Engineer: The target is a YD repeat-containing protein from Bacillales.

Target sequence: MAVFVLMLKEFEDEERVVYQYGPNEDLMGRIEYDKKNGVINQLSQIDSQEFADEFFFKRAGRRLSRMIIKENQNFVDRTTIES

Starting nanobody, numbered sequentially: QVQLVESGGGLVQAGGSLRLSCAASGLVSRIRVMAWFRRAPGKEREFVAAILWRDGTTYYADSVKGRFTISRDHAKNTVSLQMNSLRPEDTAVYYCAAALIIVGLLIDDEEFYQYWGQGTRVTVSA

A model of the two together, with the target as the first chain:
Amino acid sequence: MAVFVLMLKEFEDEERVVYQYGPNEDLMGRIEYDKKNGVINQLSQIDSQEFADEFFFKRAGRRLSRMIIKENQNFVDRTTIES
Amino acid sequence: QVQLVESGGGLVQAGGSLRLSCAASGLVSRIRVMAWFRRAPGKEREFVAAILWRDGTTYYADSVKGRFTISRDHAKNTVSLQMNSLRPEDTAVYYCAAALIIVGLLIDDEEFYQYWGQGTRVTVSA
């Protein structure tokens, strides 16, 4: 069974962009890109005994990095990562 | 748009030392992290050490802690790896890597590094 990571843009302003990430819309952690400092931060973990946060956070971080570096900082509202 | 070139590899006896260097060129002002990874024969590439470019914070794999030192030279846009007390299990191709974004707890994950050198071979004989 393939595992998907869902990312939903929570908000974006001139200082940062924040995404929710997780296995589904009901179970999400939060990841941010601090535009001024060039840092991706974890704001909160997925709170679940079934789903390992580290797996989802790594993939969300990679996707966010790609938006920043390869996609000219075009932060889409919704995306999924196949695993 | 960043090129990385490693140097300093070679053959050394166990207990010896080597110093690796990695010169960065191109759009180097965007670099936030530089790191060393290695690939031993028949194994997967593994993290060795990283340094945050601005503040100099360092990270080390447990297997090299206390023996290897990563350092940076802002003027030359180089990162170095001083390898002391070398062991045969340190034999590997060593790769320099650079990332444009700091991803805290994932500093040791090779998938967050966008630019890679060609590698330099280190052989440690018994």

Analyst: All structures and outcomes here are computed predictions, not measurements.

Engineer: The first step is D109A in the binder's CDR3. The aspartate forms salt bridges with target K58 and R62. What happens without it?

Analyst: The modelled interface is about the same, so the parent sequence, our best so far, stays. A109 only grazes target K58, while binder L105 gains contact with target Q42. Those salt bridges appear dispensable here.

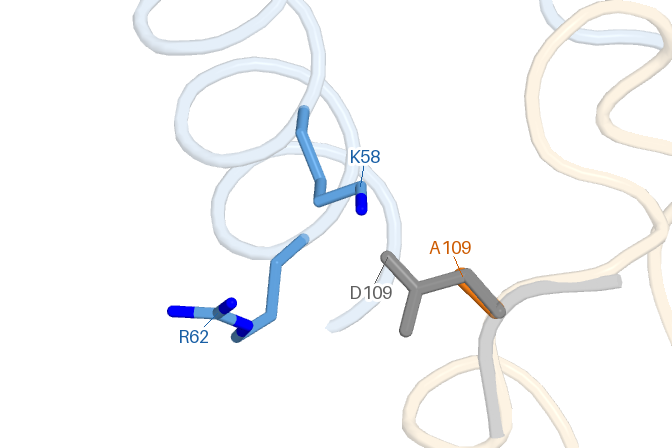
Binder D109A beside target K58 and R62, with the old side chain gray, the new one orange and target residues blue. In every panel, a dashed line is a polar contact in that particular model; only those that persist from model to model count as bonds in the text.

Engineer: What about V28T+A99E+D109S? Of these, only D109 has steady target contacts; V28 in CDR1 and A99 in CDR3 have none.

Analyst: The modelled interface deteriorates, and the binder cannot be placed reliably. Since alanine is tolerated at 109, the other mutations may contribute, but none is isolated.

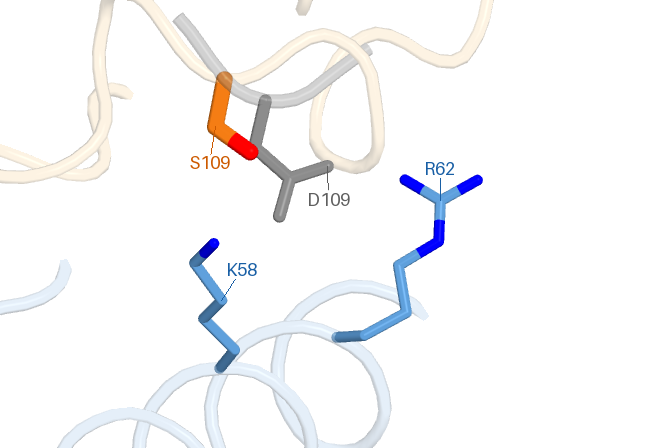
Binder D109S with target K58 and R62.

Engineer: In CDR2, R54 just brushes target N37. What does R54L do?

Analyst: It leaves the modelled interface essentially level and is not kept. L54 has no lasting target contact, and binder D109 loses its bridge to target R62. Neither loss seems costly.

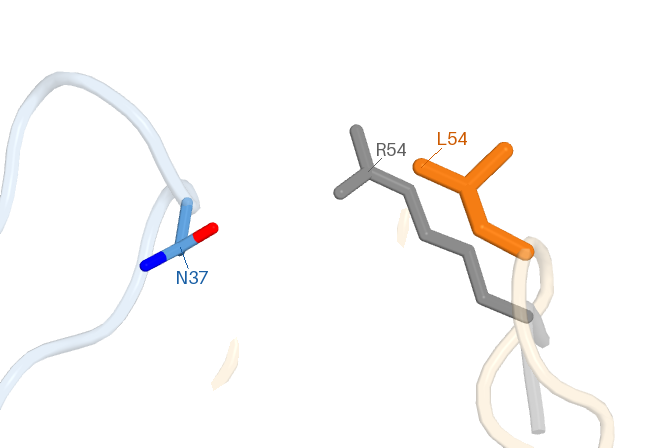
Binder R54L with target N37.

Engineer: Back in CDR3, L106 lies against target F57 and K58. How does L106F fare?

Analyst: The modelled interface improves, and F106 enters the parent sequence. The ring keeps both helix contacts and also reaches target E54, so broader coverage probably helps in this background.

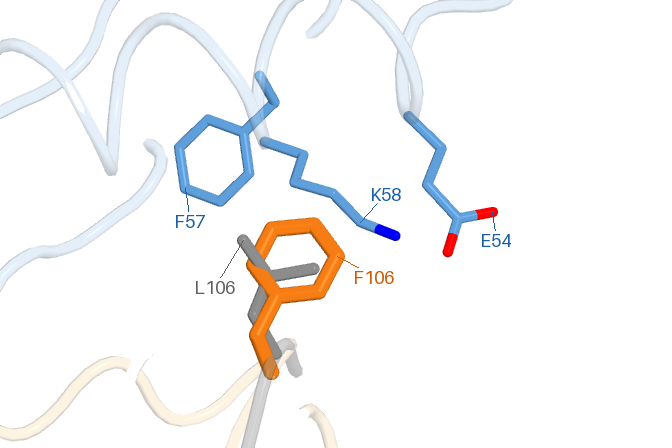
Binder L106F with target E54, F57 and K58.

Engineer: Nearby G104 makes no steady contact with the target. And G104Q?

Analyst: With glutamine the modelled interface improves, so it is carried forward too. Q104 forms a backbone-to-backbone hydrogen bond with target I40, touches N41 and hydrogen-bonds to the backbone of Q42. This likely extends the loop's pairing with the target strand, and replacing flexible glycine may steady it.

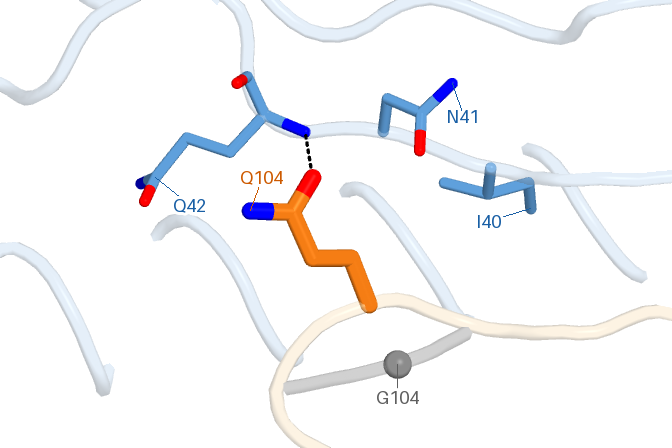
Binder G104Q with target I40, N41 and Q42.

Engineer: With Q104 in place, what does the reversal F106L do? The ring touches target E54, F57 and K58.

Analyst: The modelled interface deteriorates sharply, so F106 stays. Leucine retains target F57 and K58 but loses E54, although binder E111 gains contact with target R62. The ring's extra reach apparently matters in this sequence.

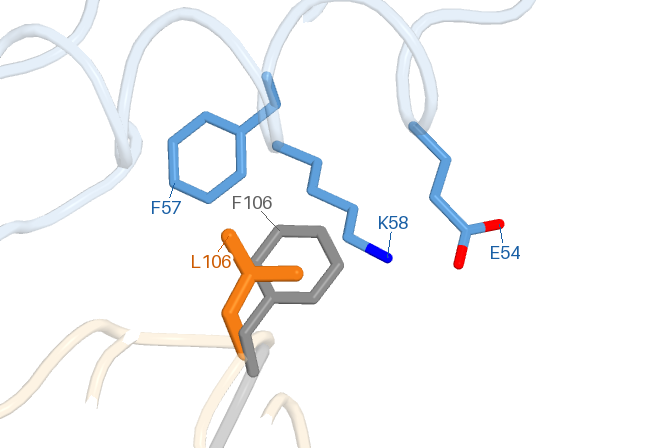
Binder F106L with target E54, F57 and K58.

Engineer: Binder I101 in CDR3 nestles between target strand residues V39 and I40 and helix residues S65, I68 and I69. What follows from I101F?

Analyst: A large deterioration of the modelled interface. F101 trades target V39 for Y33 and keeps the rest, and binder E111 again meets target R62. A rigid ring may be too bulky to sit comfortably in this largely hydrophobic site.

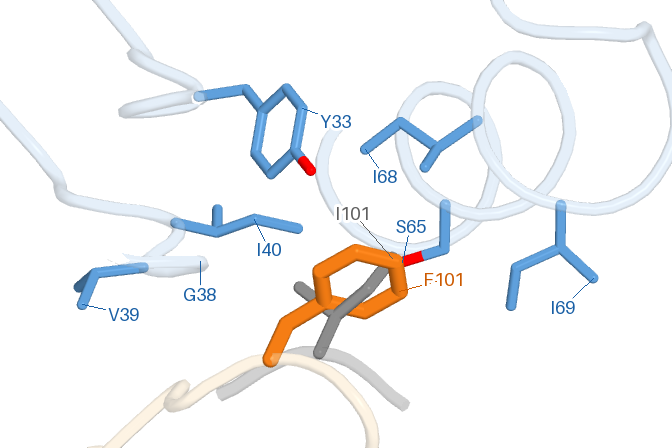
Binder I101F among target Y33, V39, I40, S65, I68 and I69.

Engineer: And I101V, shortening that same isoleucine between strand and helix?

Analyst: The modelled interface deteriorates, and the parent sequence keeps I101. Valine still touches target I40, I68 and I69 but loses V39 and S65. With one carbon fewer, it probably fills the site less well in this background.

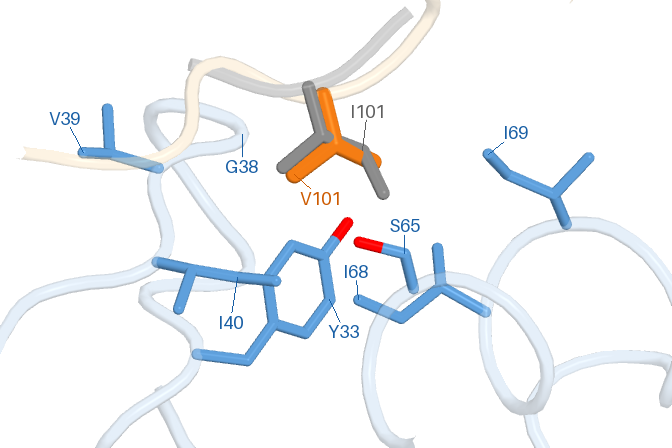
Binder I101V among target V39, I40, S65, I68 and I69.

Engineer: The next step is V33L+I101V+F106L. Binder V33 in CDR1 has no steady target contact, I101 occupies that hydrophobic site, and F106 covers target E54, F57 and K58. What is the result?

Analyst: The modelled interface improves, and all three mutations join the parent sequence. V101 and L106 shed the same contacts as before, L33 has no steady target partner, and binder V103 gains target F57. Because I101V and F106L each hurt alone, the effects are not additive. L33 might reshape the support beneath CDR3, but it is not isolated, and the contacts do not fully explain the gain.

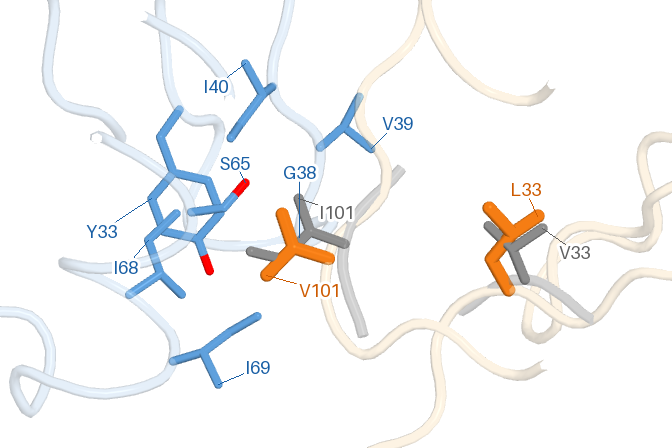
Binder I101V and V33L, with target V39, I40, S65, I68 and I69.

Engineer: From there, how about V101T+L106F+E111A? V101 touches target I40, I68 and I69, L106 touches F57 and K58, and E111 in CDR3 forms salt bridges with K58 and R62.

Analyst: The modelled interface deteriorates greatly. T101 keeps only target I68, and A111 touches R62 without either bridge, though F106 reaches E54. Binder Q104 also loses its backbone bond to target I40, and binder L105 leaves target Q42. A hydroxyl in a greasy site and the missing negative charge are both plausible causes.

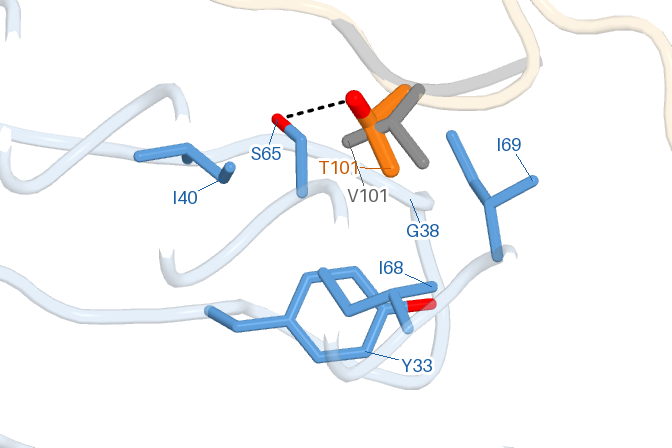
Binder V101T with target I40, S65, I68 and I69.

Engineer: And V101T+I102L+E111D? V101 and E111 start with those same contacts, while binder I102 rests on target V39 and pairs its backbone with G38 and I40.

Analyst: Here the modelled interface deteriorates severely, with no trustworthy bound arrangement to inspect. Threonine adds polarity, leucine changes the branching and aspartate shortens the acid's reach; any of them could contribute.

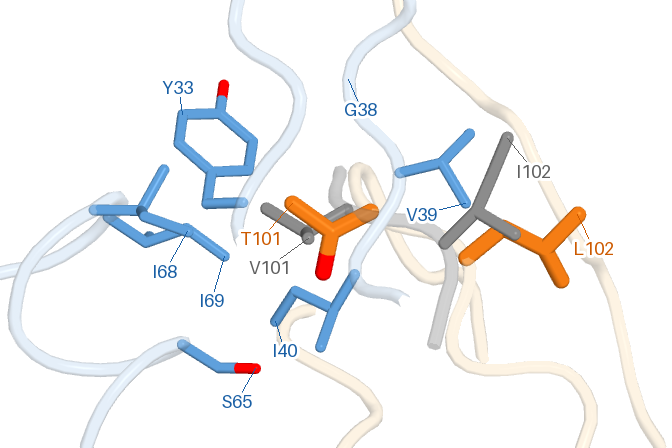
Binder V101T and I102L, with target G38, V39, I40, I68 and I69.

Engineer: What of V101T+L106D+E111M? It changes the valine against target I40, I68 and I69, the leucine against F57 and K58, and the glutamate bridging K58 and R62.

Analyst: The modelled interface deteriorates steeply, and the binder's placement is again uncertain. Two hydrophobic side chains turn polar or charged while an acid turns neutral, which probably mismatches the target surface. V101T recurs in these three steps but never alone, so its share is unknown.

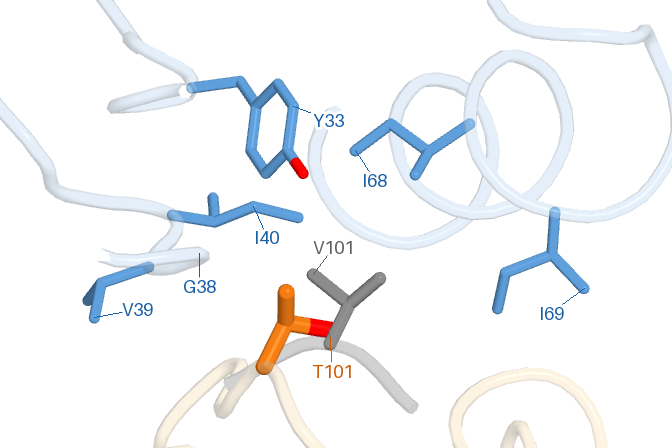
Binder V101T with target Y33, V39, I40, I68 and I69.

Engineer: Does I102V matter by itself? The isoleucine contacts target V39 and makes backbone hydrogen bonds with G38 and I40.

Analyst: The modelled interface holds steady, and I102 stays. Valine preserves all those interactions. This position seems to work mainly through its backbone, and both side chains are beta-branched, which suits a strand.

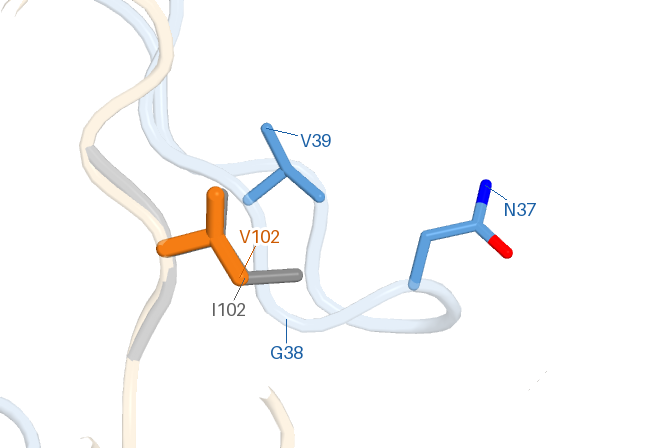
Binder I102V with target N37, G38 and V39.

Engineer: Consider R32K+V101I+E111R. R32 in CDR1 skims target N37, V101 meets I40, I68 and I69, and E111 pairs with K58 and R62. What happens?

Analyst: The modelled interface deteriorates markedly. K32 grazes target N37 and G38, and I101 keeps valine's partners, but R111 puts a positive charge against target R62. Binder Q104 gains target N41, while binder R54 loses a hydrogen bond to the backbone of target K36. Repulsion replacing salt bridges is the likeliest cause, though it is not isolated.

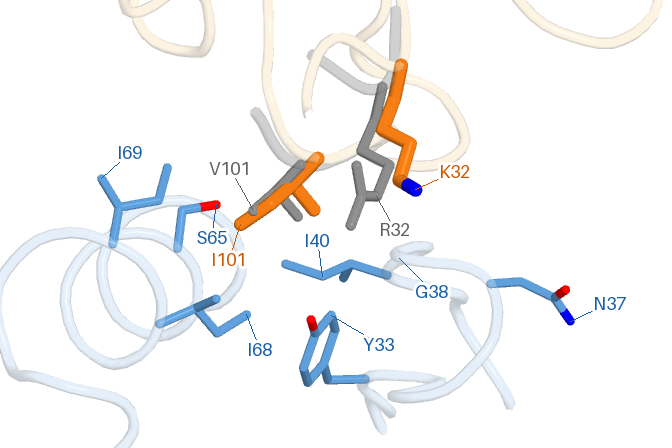
Binder V101I and R32K, with target N37, G38, I40, I68 and I69.

Engineer: Q114, late in CDR3, leans on target I69. How does Q114V compare?

Analyst: This mutation makes the modelled interface deteriorate substantially. V114 has no steady target contact, and binder R54 loses its bond to target K36. Valine is probably too short to reach I69, despite being hydrophobic.

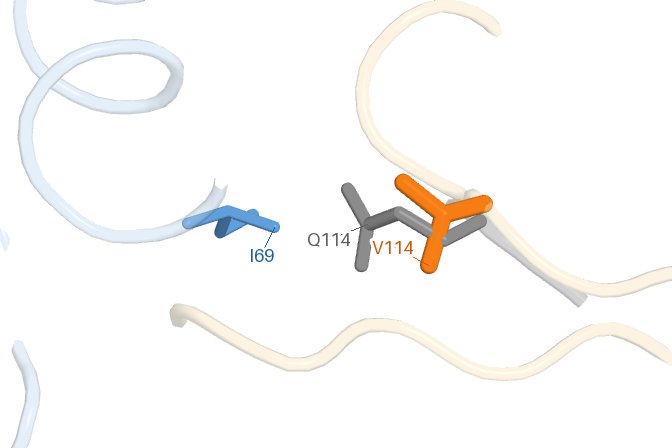
Binder Q114V with target I69.

Engineer: What does L106F alone do in the current parent sequence, where leucine touches target F57 and K58?

Analyst: The modelled interface hardly changes, so L106 remains. The ring adds target E54, and binder Q104 gains contact with target N41 and a bond to the Q42 backbone. However, binder V103 loses target F57 and binder L105 loses target Q42. Gains and losses may cancel, making the ring's value depend on its surroundings.

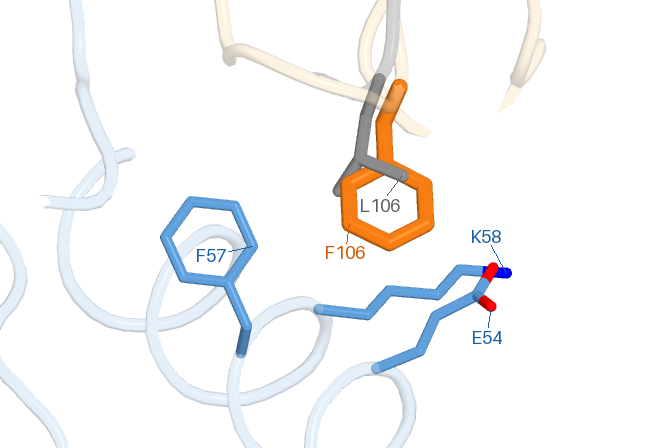
Binder L106F with target E54, F57 and K58.

Engineer: Its neighbor L105 spans target Q42 and F57. What about L105W?

Analyst: The modelled interface deteriorates. Tryptophan keeps target Q42 but loses F57, even as binder Q104 picks up target N41 and the Q42 backbone. Leucine presumably fits between strand and helix better than the broad indole.

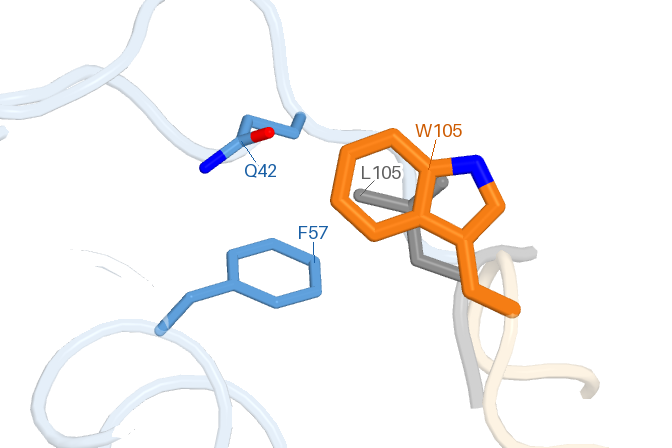
Binder L105W with target Q42 and F57.

Engineer: And V101L+I102L+Q114W? V101 contacts target I40, I68 and I69, I102 runs along G38 to I40, and Q114 touches I69.

Analyst: The modelled interface deteriorates heavily. L101 gains target Y33, G38 and S65 but loses I40, L102 keeps its interactions, and W114 spreads over target S65, R66, I69 and K70. Meanwhile binder R54, L100 and L105 lose target K36, I69 and Q42, respectively. The added bulk may displace the loop, though no single mutation can be blamed.

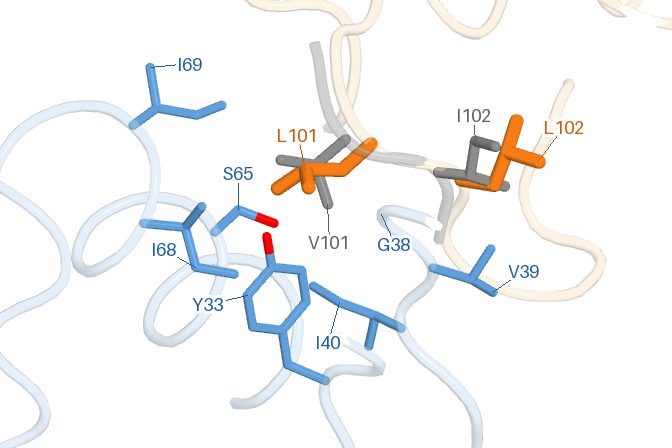
Binder V101L and I102L, with target Y33, G38, V39, I40, S65, I68 and I69.

Engineer: Which design comes out best overall?

Analyst: The one carrying V33L+I101V+G104Q relative to the start. Its modelled interface is far better and is confidently predicted.

Final sequence: QVQLVESGGGLVQAGGSLRLSCAASGLVSRIRLMAWFRRAPGKEREFVAAILWRDGTTYYADSVKGRFTISRDHAKNTVSLQMNSLRPEDTAVYYCAAALVIVQLLIDDEEFYQYWGQGTRVTVSA

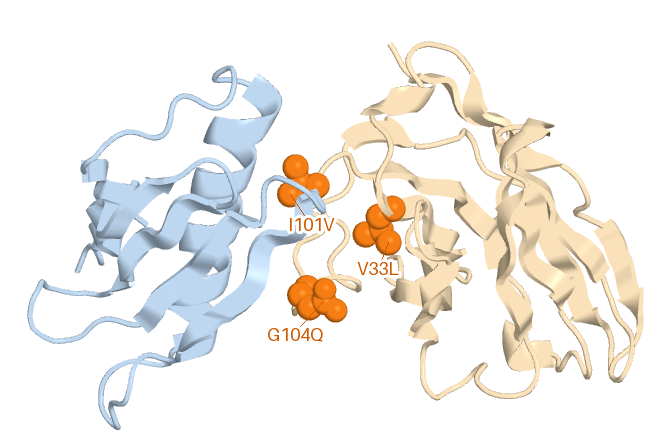
The whole final complex, with the target pale blue, the binder pale orange and side chains that differ from the start as orange spheres.

Engineer: So what does this target want from a binder?

Analyst: The predictions favor a CDR3 that pairs with the target strand and covers the adjoining helical surface. Isoleucine or valine at binder 102 and glutamine at 104 supply backbone bonds along target G38 and I40. Position 101 suits a compact, beta-branched hydrophobic residue facing target I40, I68 and I69. Binder V103, L105 and leucine or phenylalanine at 106 cover target F57. The choices at 101 and 106 depend on context, with valine and leucine doing best alongside binder L33.

Around that core, the favored design sets binder E111 and F112 against target K58 and R62, binder L100 and Q114 against target I69, and binder R54 at the backbone of target K36. The acid at 109 appears optional. The predictions disfavor phenylalanine at 101, tryptophan at 105 and valine at 114. On the weaker evidence of combined mutations, they also disfavor threonine at 101, aspartate at 106, and removing or reversing the charge at 111.